# Design review: a nanobody against CutA

The target is the divalent-cation tolerance protein CutA from a Candidatus Diapherotrites archaeon.

Target sequence: MPAMSLIYSTFGSQETAEKTAKKLLEKRLIACAVFLPASSMYWWKGKLESAQEVILLAKTPKSKSVNVRAELEKIHPYETPCVLEIPASANAGYFKWLVKETALPQKPKKK

Starting nanobody, numbered sequentially along the chain: QVQLQESGGGLVQPGGSLRLSCAASGSDSDVGVMGWYRQVPGKERELVATIKRSGNTLFADSARGRFTISRGNAKNTVYLQMNNLKPEDTAVYYCWSGGLFHVPHETWGQGTQVTVSS

The predicted pose of the binder on its target:
Amino acid sequence: MPAMSLIYSTFGSQETAEKTAKKLLEKRLIACAVFLPASSMYWWKGKLESAQEVILLAKTPKSKSVNVRAELEKIHPYETPCVLEIPASANAGYFKWLVKETALPQKPKKK
Amino acid sequence: QVQLQESGGGLVQPGGSLRLSCAASGSDSDVGVMGWYRQVPGKERELVATIKRSGNTLFADSARGRFTISRGNAKNTVYLQMNNLKPEDTAVYYCWSGGLFHVPHETWGQGTQVTVSS
């Protein structure tokens, strides 16, 4: 079965999630980014908090997962973000597309 | 709740320098990554530079080599030193603070105008 990874991470806004995903796409580290609005609850300094967040689900071949997670951790707007790998198996046609898009050269250097 | 107070914007000639400052107030344990974005009217805000509490920095290509970012000793103040300014650097510059750890405590400042023209 063709092995891919879903990279899960959360952001405080759609804007910063999109800007982060764009960098990963331009570096050909991921082929696709999906954004999901979410509500979260968590403990913070002994108090239960709620917030609105955006979930990024990024799709990449398994072989690139370590590099994607390292870069995402580096550029993420949180100091210590959650950056999770969820293993997945892709249908063959989708996997072929995924591998192709993440194997292409990076965009030309900025002007 | 974190609040960001910006200062240091203004008018400068091409080739000149400007230093932006931003101070976070509120809980000091809530301030993680800090930095600057900028926006030209009619365009999206774009990253300029960020700095983590650890000292790790990130720069946009347009800023690399010309701009420097630093944090104060208490980690709740960030400075952007902008050198060799060009007309295309004209924008509203927003101080920004990302979440500490995994919590979504992102905050934006009100913006300060930087204008580079002769």
């Amino acid at each position: 079965m063709p092995a891919m990874s879903l990279i899960y991470s959360t952001f405080g806004s759609q804007e910063t999630a999109e800007k982060t995903a764009k960098k990963l796409l331009e570096k050909r580290l991921i082929a696709c980014a999906v954004f999901l609005p979410a509500s979260s609850m968590y403990w913070w300094k002994g108090k239960l908090e709620s917030a609105q967040e955006v979930i990024l689900l990024a799709k990449t071949p398994k072989s690139k997962s370590v590099n994607v997670r390292a870069e995402l951790e580096k550029i993420h707007p949180y100091e210590t973000p959650c950056v999770l790998e969820i293993p997945a198996s892709a249908n063959a046609g989708y996997f072929k597309w995924l591998v192709k898009e993440t194997a292409l050269p990076q965009k030309p250097k900025k002007k | 709740q974190v609040q960001l107070q910006e200062s240091g914007g203004g008018l400068v000639q091409p080739g000149g320098s400007l230093r932006l400052s931003c101070a976070a107030s509120g809980s000091d344990s809530d301030v993680g990554v800090m930095g600057w974005y900028r926006q030209v009217p009619g365009k999206e805000r774009e990253l300029v530079a960020t700095i983590k509490r650890s000292g790790n920095t990130l720069f946009a290509d347009s800023a690399r080599g010309r701009f420097t970012i630093s944090r104060g000793n208490a980690k709740n103040t960030v400075y952007l030193q902008m050198n060799n300014l060009k007309p295309e650097d004209t924008a509203v510059y927003y101080c920004w603070s990302g979440g500490l750890f995994h919590v979504p405590h992102e905050t934006w400042g009100q913006g300060t105008q930087v204008t580079v023209s002769s």

All structures and outcomes here are computed predictions, untested by experiment.

## CDR1 and CDR3 around target Trp44 and Glu79

Step 1 applies p.Asp30Asn + p.Gly98Asp + p.Phe101Tyr to the starting binder, which is the first template, or best design so far. Asp30 bonds with target Trp44 and Lys45, Gly98 grazes target Pro77, and Phe101 rests against target Trp44 and Thr80. The variant is about level by the score, so the template stays. In a shifted pose, Asp98 reaches target Tyr78 and Glu79, while Asn30 and Tyr101 largely disengage. Gains and losses may cancel.

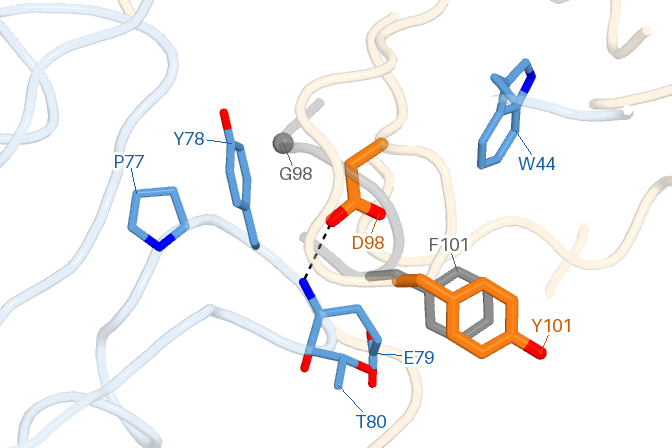
Binder p.Phe101Tyr + p.Gly98Asp (old side chains gray, new orange), with target Trp44, Tyr78, Glu79 and Thr80 in blue. Only one of the repeated predictions is pictured each time, with dashes for its possible hydrogen bonds; the text goes by what most predictions agree on, which may be fewer bonds.

Step 2 tries p.Val33Asp + p.Gly99Phe + p.Pro104Arg. Val33 lies along target Pro77 to Glu79, Gly99 pairs backbones with that glutamate, and Pro104 meets target Tyr42, Ala51 and Glu53. By the score the result is far inferior, and no reliable binding arrangement emerges. Putting charges at two packing positions may be costly, but no substitution is isolated.

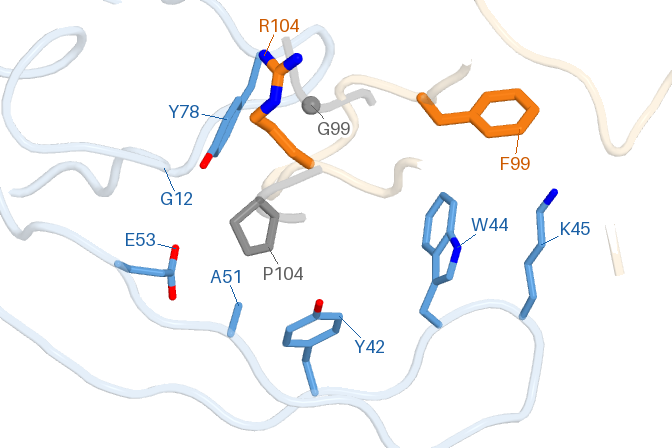
Binder p.Pro104Arg + p.Gly99Phe with target Tyr42, Ala51, Glu53 and Tyr78.

Step 3 makes p.Ser27Glu + p.Val33Pro + p.Pro104Ile, changing the same two packing residues and a serine that brushes target Lys45. This design is superior by the score and becomes the template. Pro33 keeps valine's packing without its backbone hydrogen bond, Ile104 leans on target Tyr42 and Glu49, and Glu27 has no lasting partner. Binder Ser54 and Leu100 gain backbone hydrogen bonds with target Glu79, although salt bridges elsewhere disappear. Proline may help by stiffening CDR1.

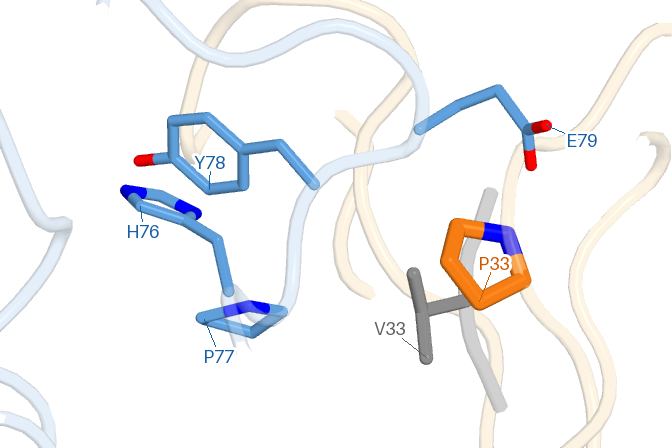
Binder p.Val33Pro beside target His76 to Glu79.

Step 4 introduces p.Leu100Ile + p.Ile104Asn. Leu100 touches target Trp44 and pairs backbones with target Glu79 and Thr80, while Ile104 contacts target Tyr42 and Glu49. The pair proves superior by the score and is carried forward. Ile100 preserves leucine's contacts, Asn104 hydrogen-bonds to the target's Tyr42 and Ser50 backbone, and binder His105 gains a bond to target Glu49. A neutral polar group plausibly suits this strand surface, though isoleucine may contribute too.

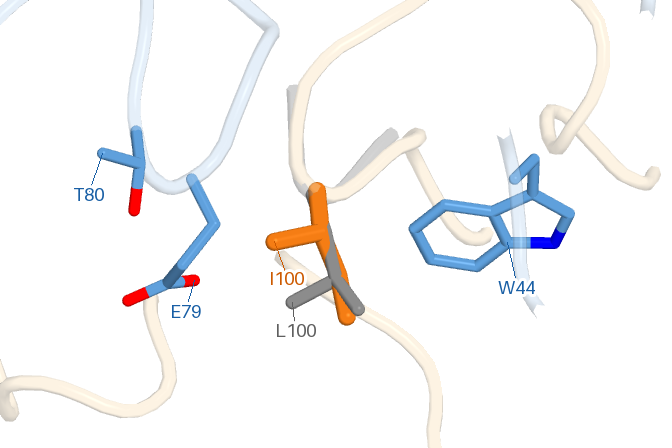
Binder p.Leu100Ile with target Trp44, Glu79 and Thr80.

## The CDRs along the target's strands and Glu79 loop

Step 5 tests p.Arg53Glu + p.Ser54Lys + p.Phe101Ile. Arg53 and Ser54 bond through their backbones to target Glu79, and Phe101 covers target Trp44 and Thr80. The score is essentially unchanged, and the template stands. Both backbone bonds survive, and Ile101 keeps the ring's partners while adding target Tyr42. Lys54 forms a salt bridge with target Glu73, perhaps offset by repulsion between Glu53 on the binder and Glu79 on the target.

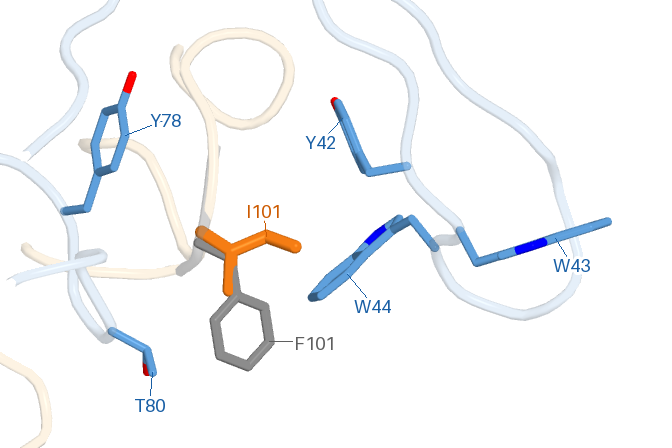
Binder p.Phe101Ile with target Tyr42, Trp44 and Thr80.

Step 6 combines p.Gly99His + p.His102Tyr + p.His105Tyr. Gly99 bonds to the backbone of target Glu79, His102 sits against target Tyr42, and His105 hydrogen-bonds to target Trp44 and Glu49. The combination is far inferior by the score. The binder cannot be placed with confidence, so crowding from three larger CDR3 residues is only a guess.

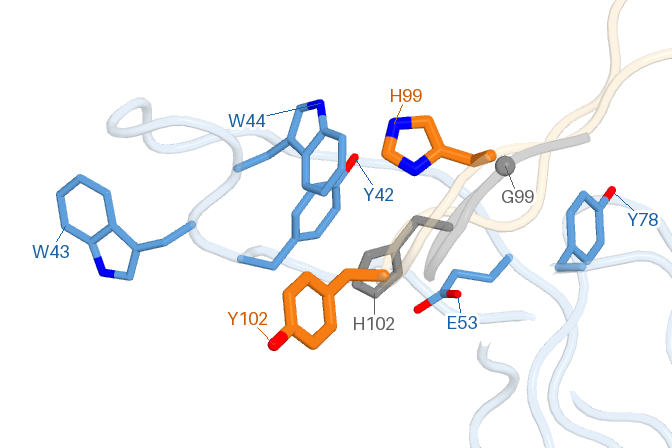
Binder p.His102Tyr + p.Gly99His with target Tyr42, Trp44 and Tyr78.

Step 7 brings p.Pro33Ala + p.Gly99Arg + p.Asn104Asp. Pro33 contacts target Tyr78 and Glu79, Gly99 pairs with the latter's backbone, and Asn104 bonds to target Tyr42 and Ser50. The variant comes out far inferior by the score. Arg99 reaches target Trp44 and forms a salt bridge with target Glu49, but binder positions 54, 99 and 100 lose their backbone bonds to target Glu79, and Asp104 makes only glancing contacts. The new charge pair apparently cannot replace that network.

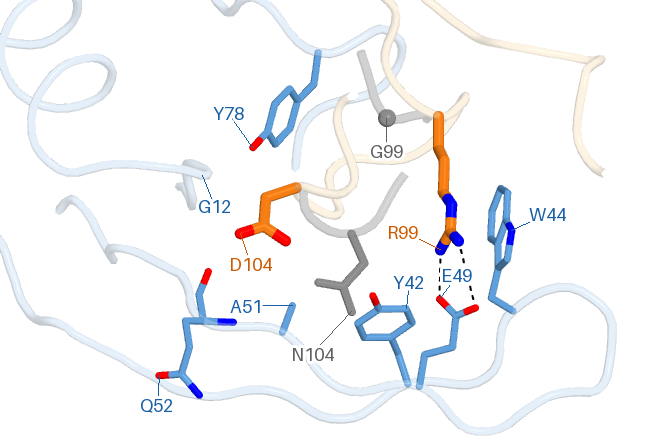
Binder p.Asn104Asp + p.Gly99Arg near target Tyr42, Trp44 and Glu49, with the old binder overlaid on the new pose.

Step 8 applies p.Gly32Arg + p.Leu58Ala + p.Gly99Leu. Gly32 skims target Glu79, Gly99 bonds to its backbone, and Leu58 lies against target Ile75. By the score this design is far inferior, with no dependable model of the complex. Replacing both glycines may distort the loops, and alanine offers less hydrophobic surface than leucine.

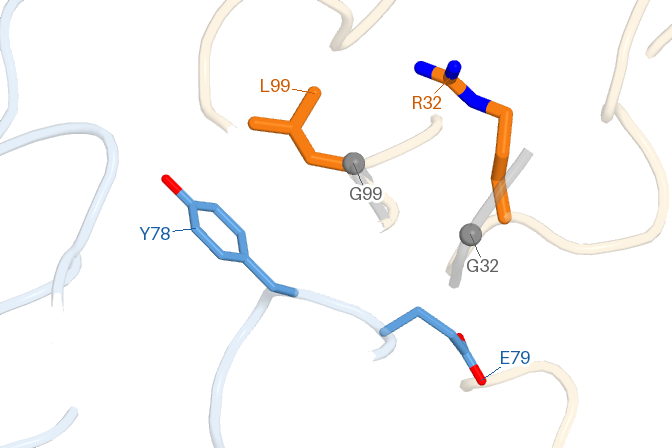
Binder p.Gly99Leu + p.Gly32Arg with target Tyr78 and Glu79.

Step 9 makes p.Asp28Lys + p.Gly32Glu + p.Phe101Ile. Asp28 has a salt bridge with target Lys45, Gly32 borders target Glu79, and Phe101 meets target Trp44 and Thr80. The outcome is far inferior by the score, and the binder's position is uncertain. Since Ile101 is tolerated in step 5, suspicion falls on the other substitutions, each of which could bring like charges together.

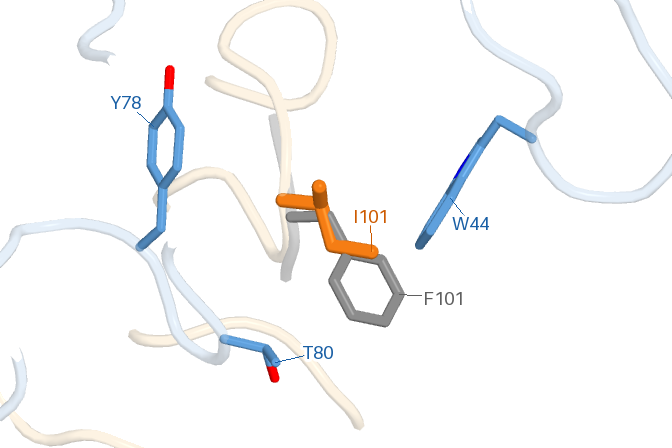
Binder p.Phe101Ile with target Trp44, Tyr78 and Thr80.

Step 10 tries p.Pro33Thr + p.Thr57Ala + p.His105Gly. Pro33 rests on target Tyr78 and Glu79, Thr57 grazes target Lys74, and His105 links target Trp44 and Glu49. The result is inferior by the score. Thr33 adds hydrogen bonds to target Pro77 and Glu79, but Ala57 and Gly105 hold no lasting contact. Losing the histidine's packing and hydrogen bonds is a likely cost.

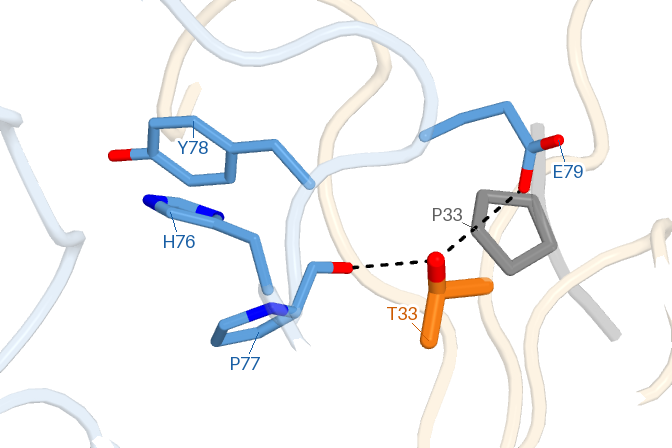
Binder p.Pro33Thr beside target His76 to Glu79.

## CDR3 beside target Tyr78

Step 11, still on the step 4 template, pairs p.Gly99Phe + p.His102Tyr. Gly99 bonds to the backbone of target Glu79, and His102 contacts target Tyr42. The pair is far inferior by the score. Both contacts persist and Phe99 adds packing against target Tyr78, while binder Val103 loses its backbone bond to that tyrosine and binder Trp96 leaves target Pro77. These modest changes do not explain so large a drop.

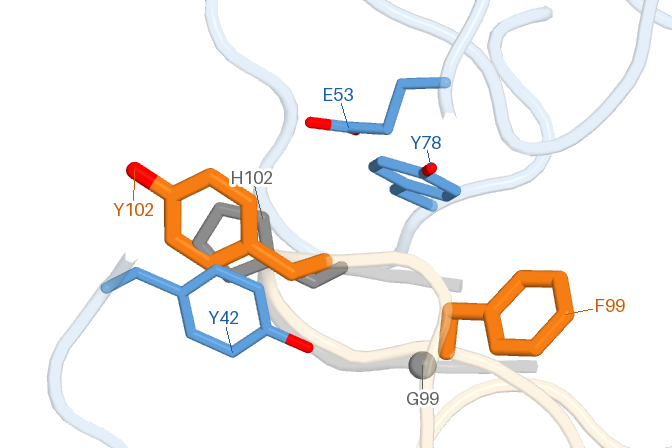
Binder p.His102Tyr + p.Gly99Phe with target Tyr42, Glu53 and Tyr78.

Step 12 introduces p.Arg53Lys + p.Gly98Asn + p.Gly99Thr. Arg53 and Gly99 make backbone bonds with target Glu79, and Gly98 lightly touches target Pro77. Judged by the score, the variant is far inferior. Lys53 keeps arginine's contacts, but the binder shifts and Thr99 trades its backbone bond for contact with target Trp44. The substitutions at 98 and 99 may pull CDR3 out of register.

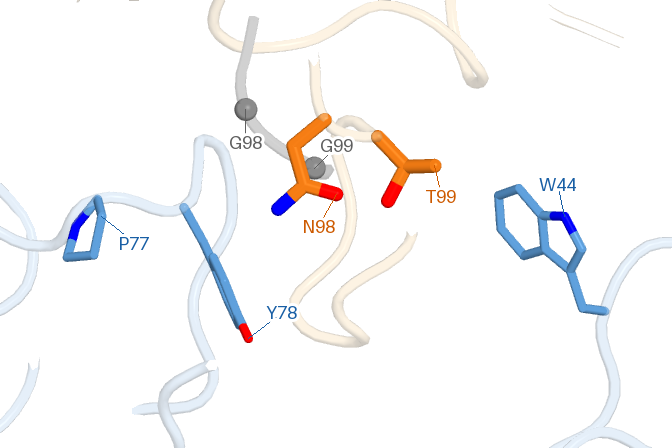
Binder p.Gly99Thr + p.Gly98Asn with target Trp44, Pro77 and Tyr78.

Step 13 tests p.Asn56Tyr + p.Gly99Phe + p.Val103Pro. Asn56 has no regular partner, Gly99 pairs with target Glu79, and Val103 touches target Gly12 and Tyr78. The design is superior by the score and takes over as template. Tyr56 lies across target Lys74 and Ile75, Phe99 keeps the backbone bond and meets target Tyr78, and Pro103 extends valine's packing to target Ala51 and Glu53. Given step 11, the effect of Phe99 seems to depend on context, and the gain may come from Tyr56 or Pro103.

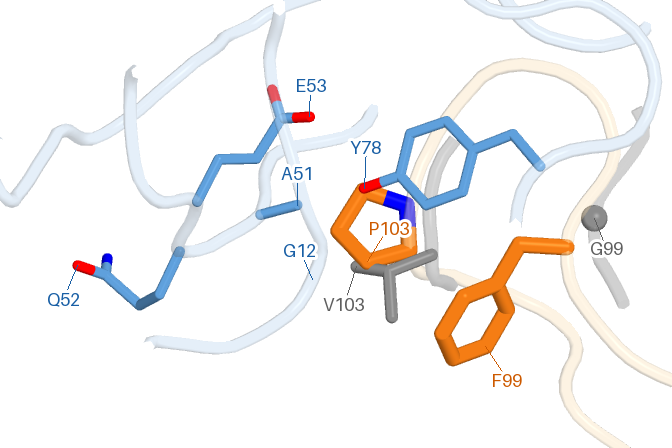
Binder p.Val103Pro + p.Gly99Phe with target Gly12, Ala51, Glu53 and Tyr78.

## CDR2 at the end of the target helix

Step 14 makes p.Asp30Gly + p.Tyr56His. Asp30 forms a salt bridge with target Lys45, and Tyr56 spans target Lys74 and Ile75. This pair is inferior by the score. The bridge disappears, His56 reaches only target Lys74, and binder Lys52 loses its bond to that residue's backbone. Either the missing charge or the smaller, more polar ring could be responsible.

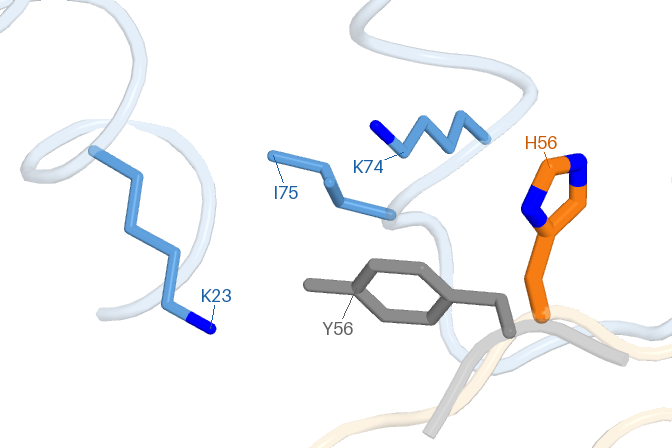
Binder p.Tyr56His with target Lys23, Lys74 and Ile75.

Step 15 combines p.Tyr56Phe + p.Leu58Thr + p.Phe101Leu. Tyr56 covers target Lys74 and Ile75, Leu58 now just brushes target Lys23, and Phe101 contacts target Trp44 and Thr80. The variant roughly ties by the score and is not adopted. Phe56 retains both partners, suggesting that the hydroxyl is dispensable. Thr58 disengages and Leu101 keeps only target Thr80, at little apparent cost.

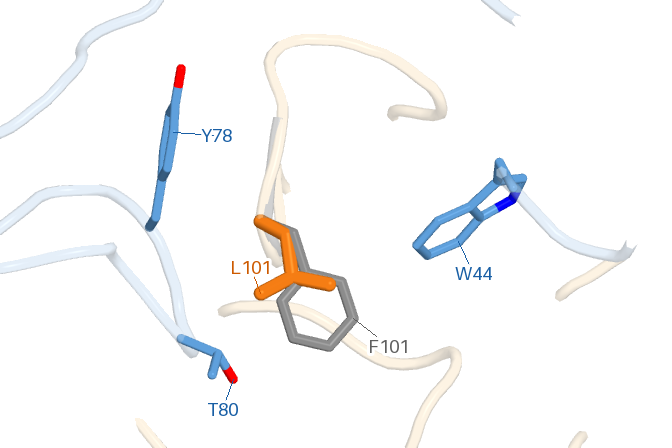
Binder p.Phe101Leu with target Trp44, Tyr78 and Thr80.

Step 16 applies p.Lys52Leu + p.Ser54Val + p.Tyr56Phe. Lys52 hydrogen-bonds to the target backbone at Glu73, Lys74, His76 and Tyr78, Ser54 bonds to target Glu79, and Tyr56 rests on the helix. By the score the design is far inferior, and no trustworthy pose results. With Phe56 tolerated in step 15, the lysine is the leading suspect: its ammonium group suits the exposed carbonyls at a helix end, which leucine cannot bond to. Val54 may share the blame.

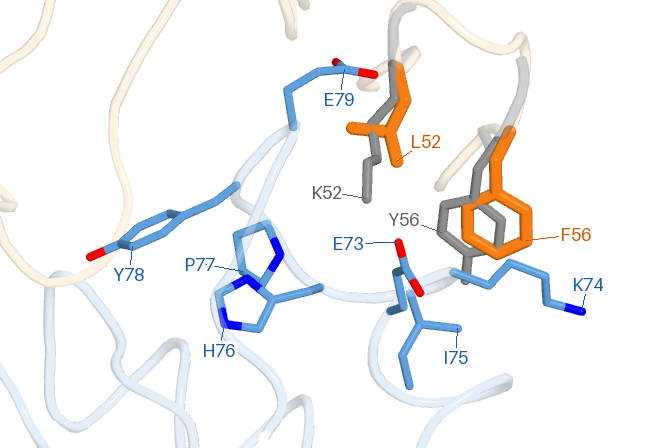
Binder p.Lys52Leu + p.Tyr56Phe near target Glu73 to Glu79, with the variant overlaid on the template's pose.

## CDR3 facing target Tyr42

Step 17 tries p.Glu27Ser + p.Phe99Asn + p.His102Tyr. Glu27 lacks a stable partner, Phe99 engages target Tyr78 and Glu79, and His102 leans on target Tyr42. The result is superior by the score and becomes the template. The new residues reproduce those contacts, Ser27 stays free, and binder Asn104 loses a bond to target Glu49, so the contacts leave the gain unexplained. Comparison with step 11 suggests that Tyr102 may fit better with a smaller residue at 99, though other positions differ too.

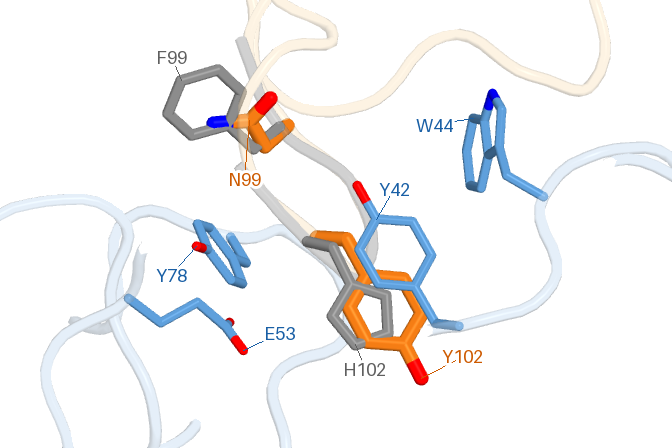
Binder p.Phe99Asn + p.His102Tyr with target Tyr42, Trp44 and Tyr78.

Step 18 introduces p.Tyr56Ser + p.Tyr102Arg. Tyr56 sits on target Lys74 and Ile75, and Tyr102 on target Tyr42. The variant is far inferior by the score and is set aside. Arg102 keeps that contact, adding target Trp44 and a salt bridge with target Glu49, but Ser56 scarcely reaches the helix. Binder Phe101 also leaves target Thr80. Lost helix packing and a rearranged CDR3 probably outweigh the new charge pair.

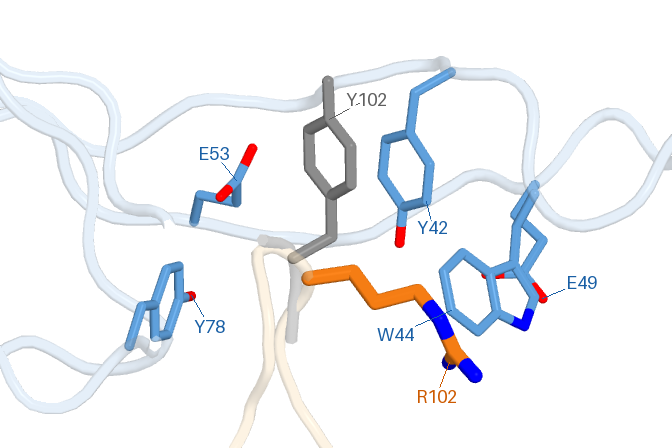
Binder p.Tyr102Arg with target Tyr42, Trp44 and Glu49.

## The whole interface

The step 17 design is the best overall, far superior to the start by the score, with a confidently predicted interface. It carries p.Val33Pro + p.Asn56Tyr + p.Gly99Asn + p.Leu100Ile + p.His102Tyr + p.Val103Pro + p.Pro104Asn.

Final sequence: QVQLQESGGGLVQPGGSLRLSCAASGSDSDVGPMGWYRQVPGKERELVATIKRSGYTLFADSARGRFTISRGNAKNTVYLQMNNLKPEDTAVYYCWSGNIFYPNHETWGQGTQVTVSS

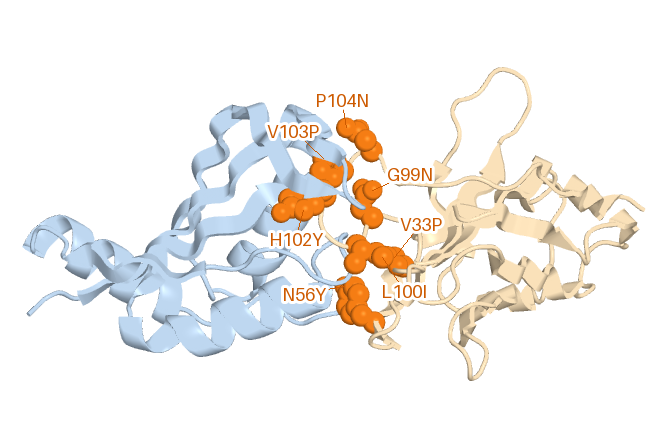
The final complex, with the target pale blue, the binder pale orange and side chains that differ from the start as orange spheres.

The predictions favor a binder that follows target Glu73 to Thr80 with hydrogen bonds: Lys52 capping the helix end, and the backbones of binder positions 53, 54, 99 and 100 holding target Glu79. Around this core they favor proline at 33, tyrosine or phenylalanine at 56, and a CDR1 aspartate near target Lys45. Toward target Tyr42, Trp44 and Glu49, the preferred CDR3 has a hydrophobic residue at 101, followed by Tyr102, Pro103, Asn104 and His105. Binder position 99 accepts glycine, phenylalanine or asparagine in suitable company, with its backbone bond intact.

The predictions disfavor stripping away the side chains at binder positions 52, 56 or 105, placing a charge at 32, and trading backbone pairing or packing for a salt bridge. Because every step changes several residues, these preferences for individual positions remain inferences.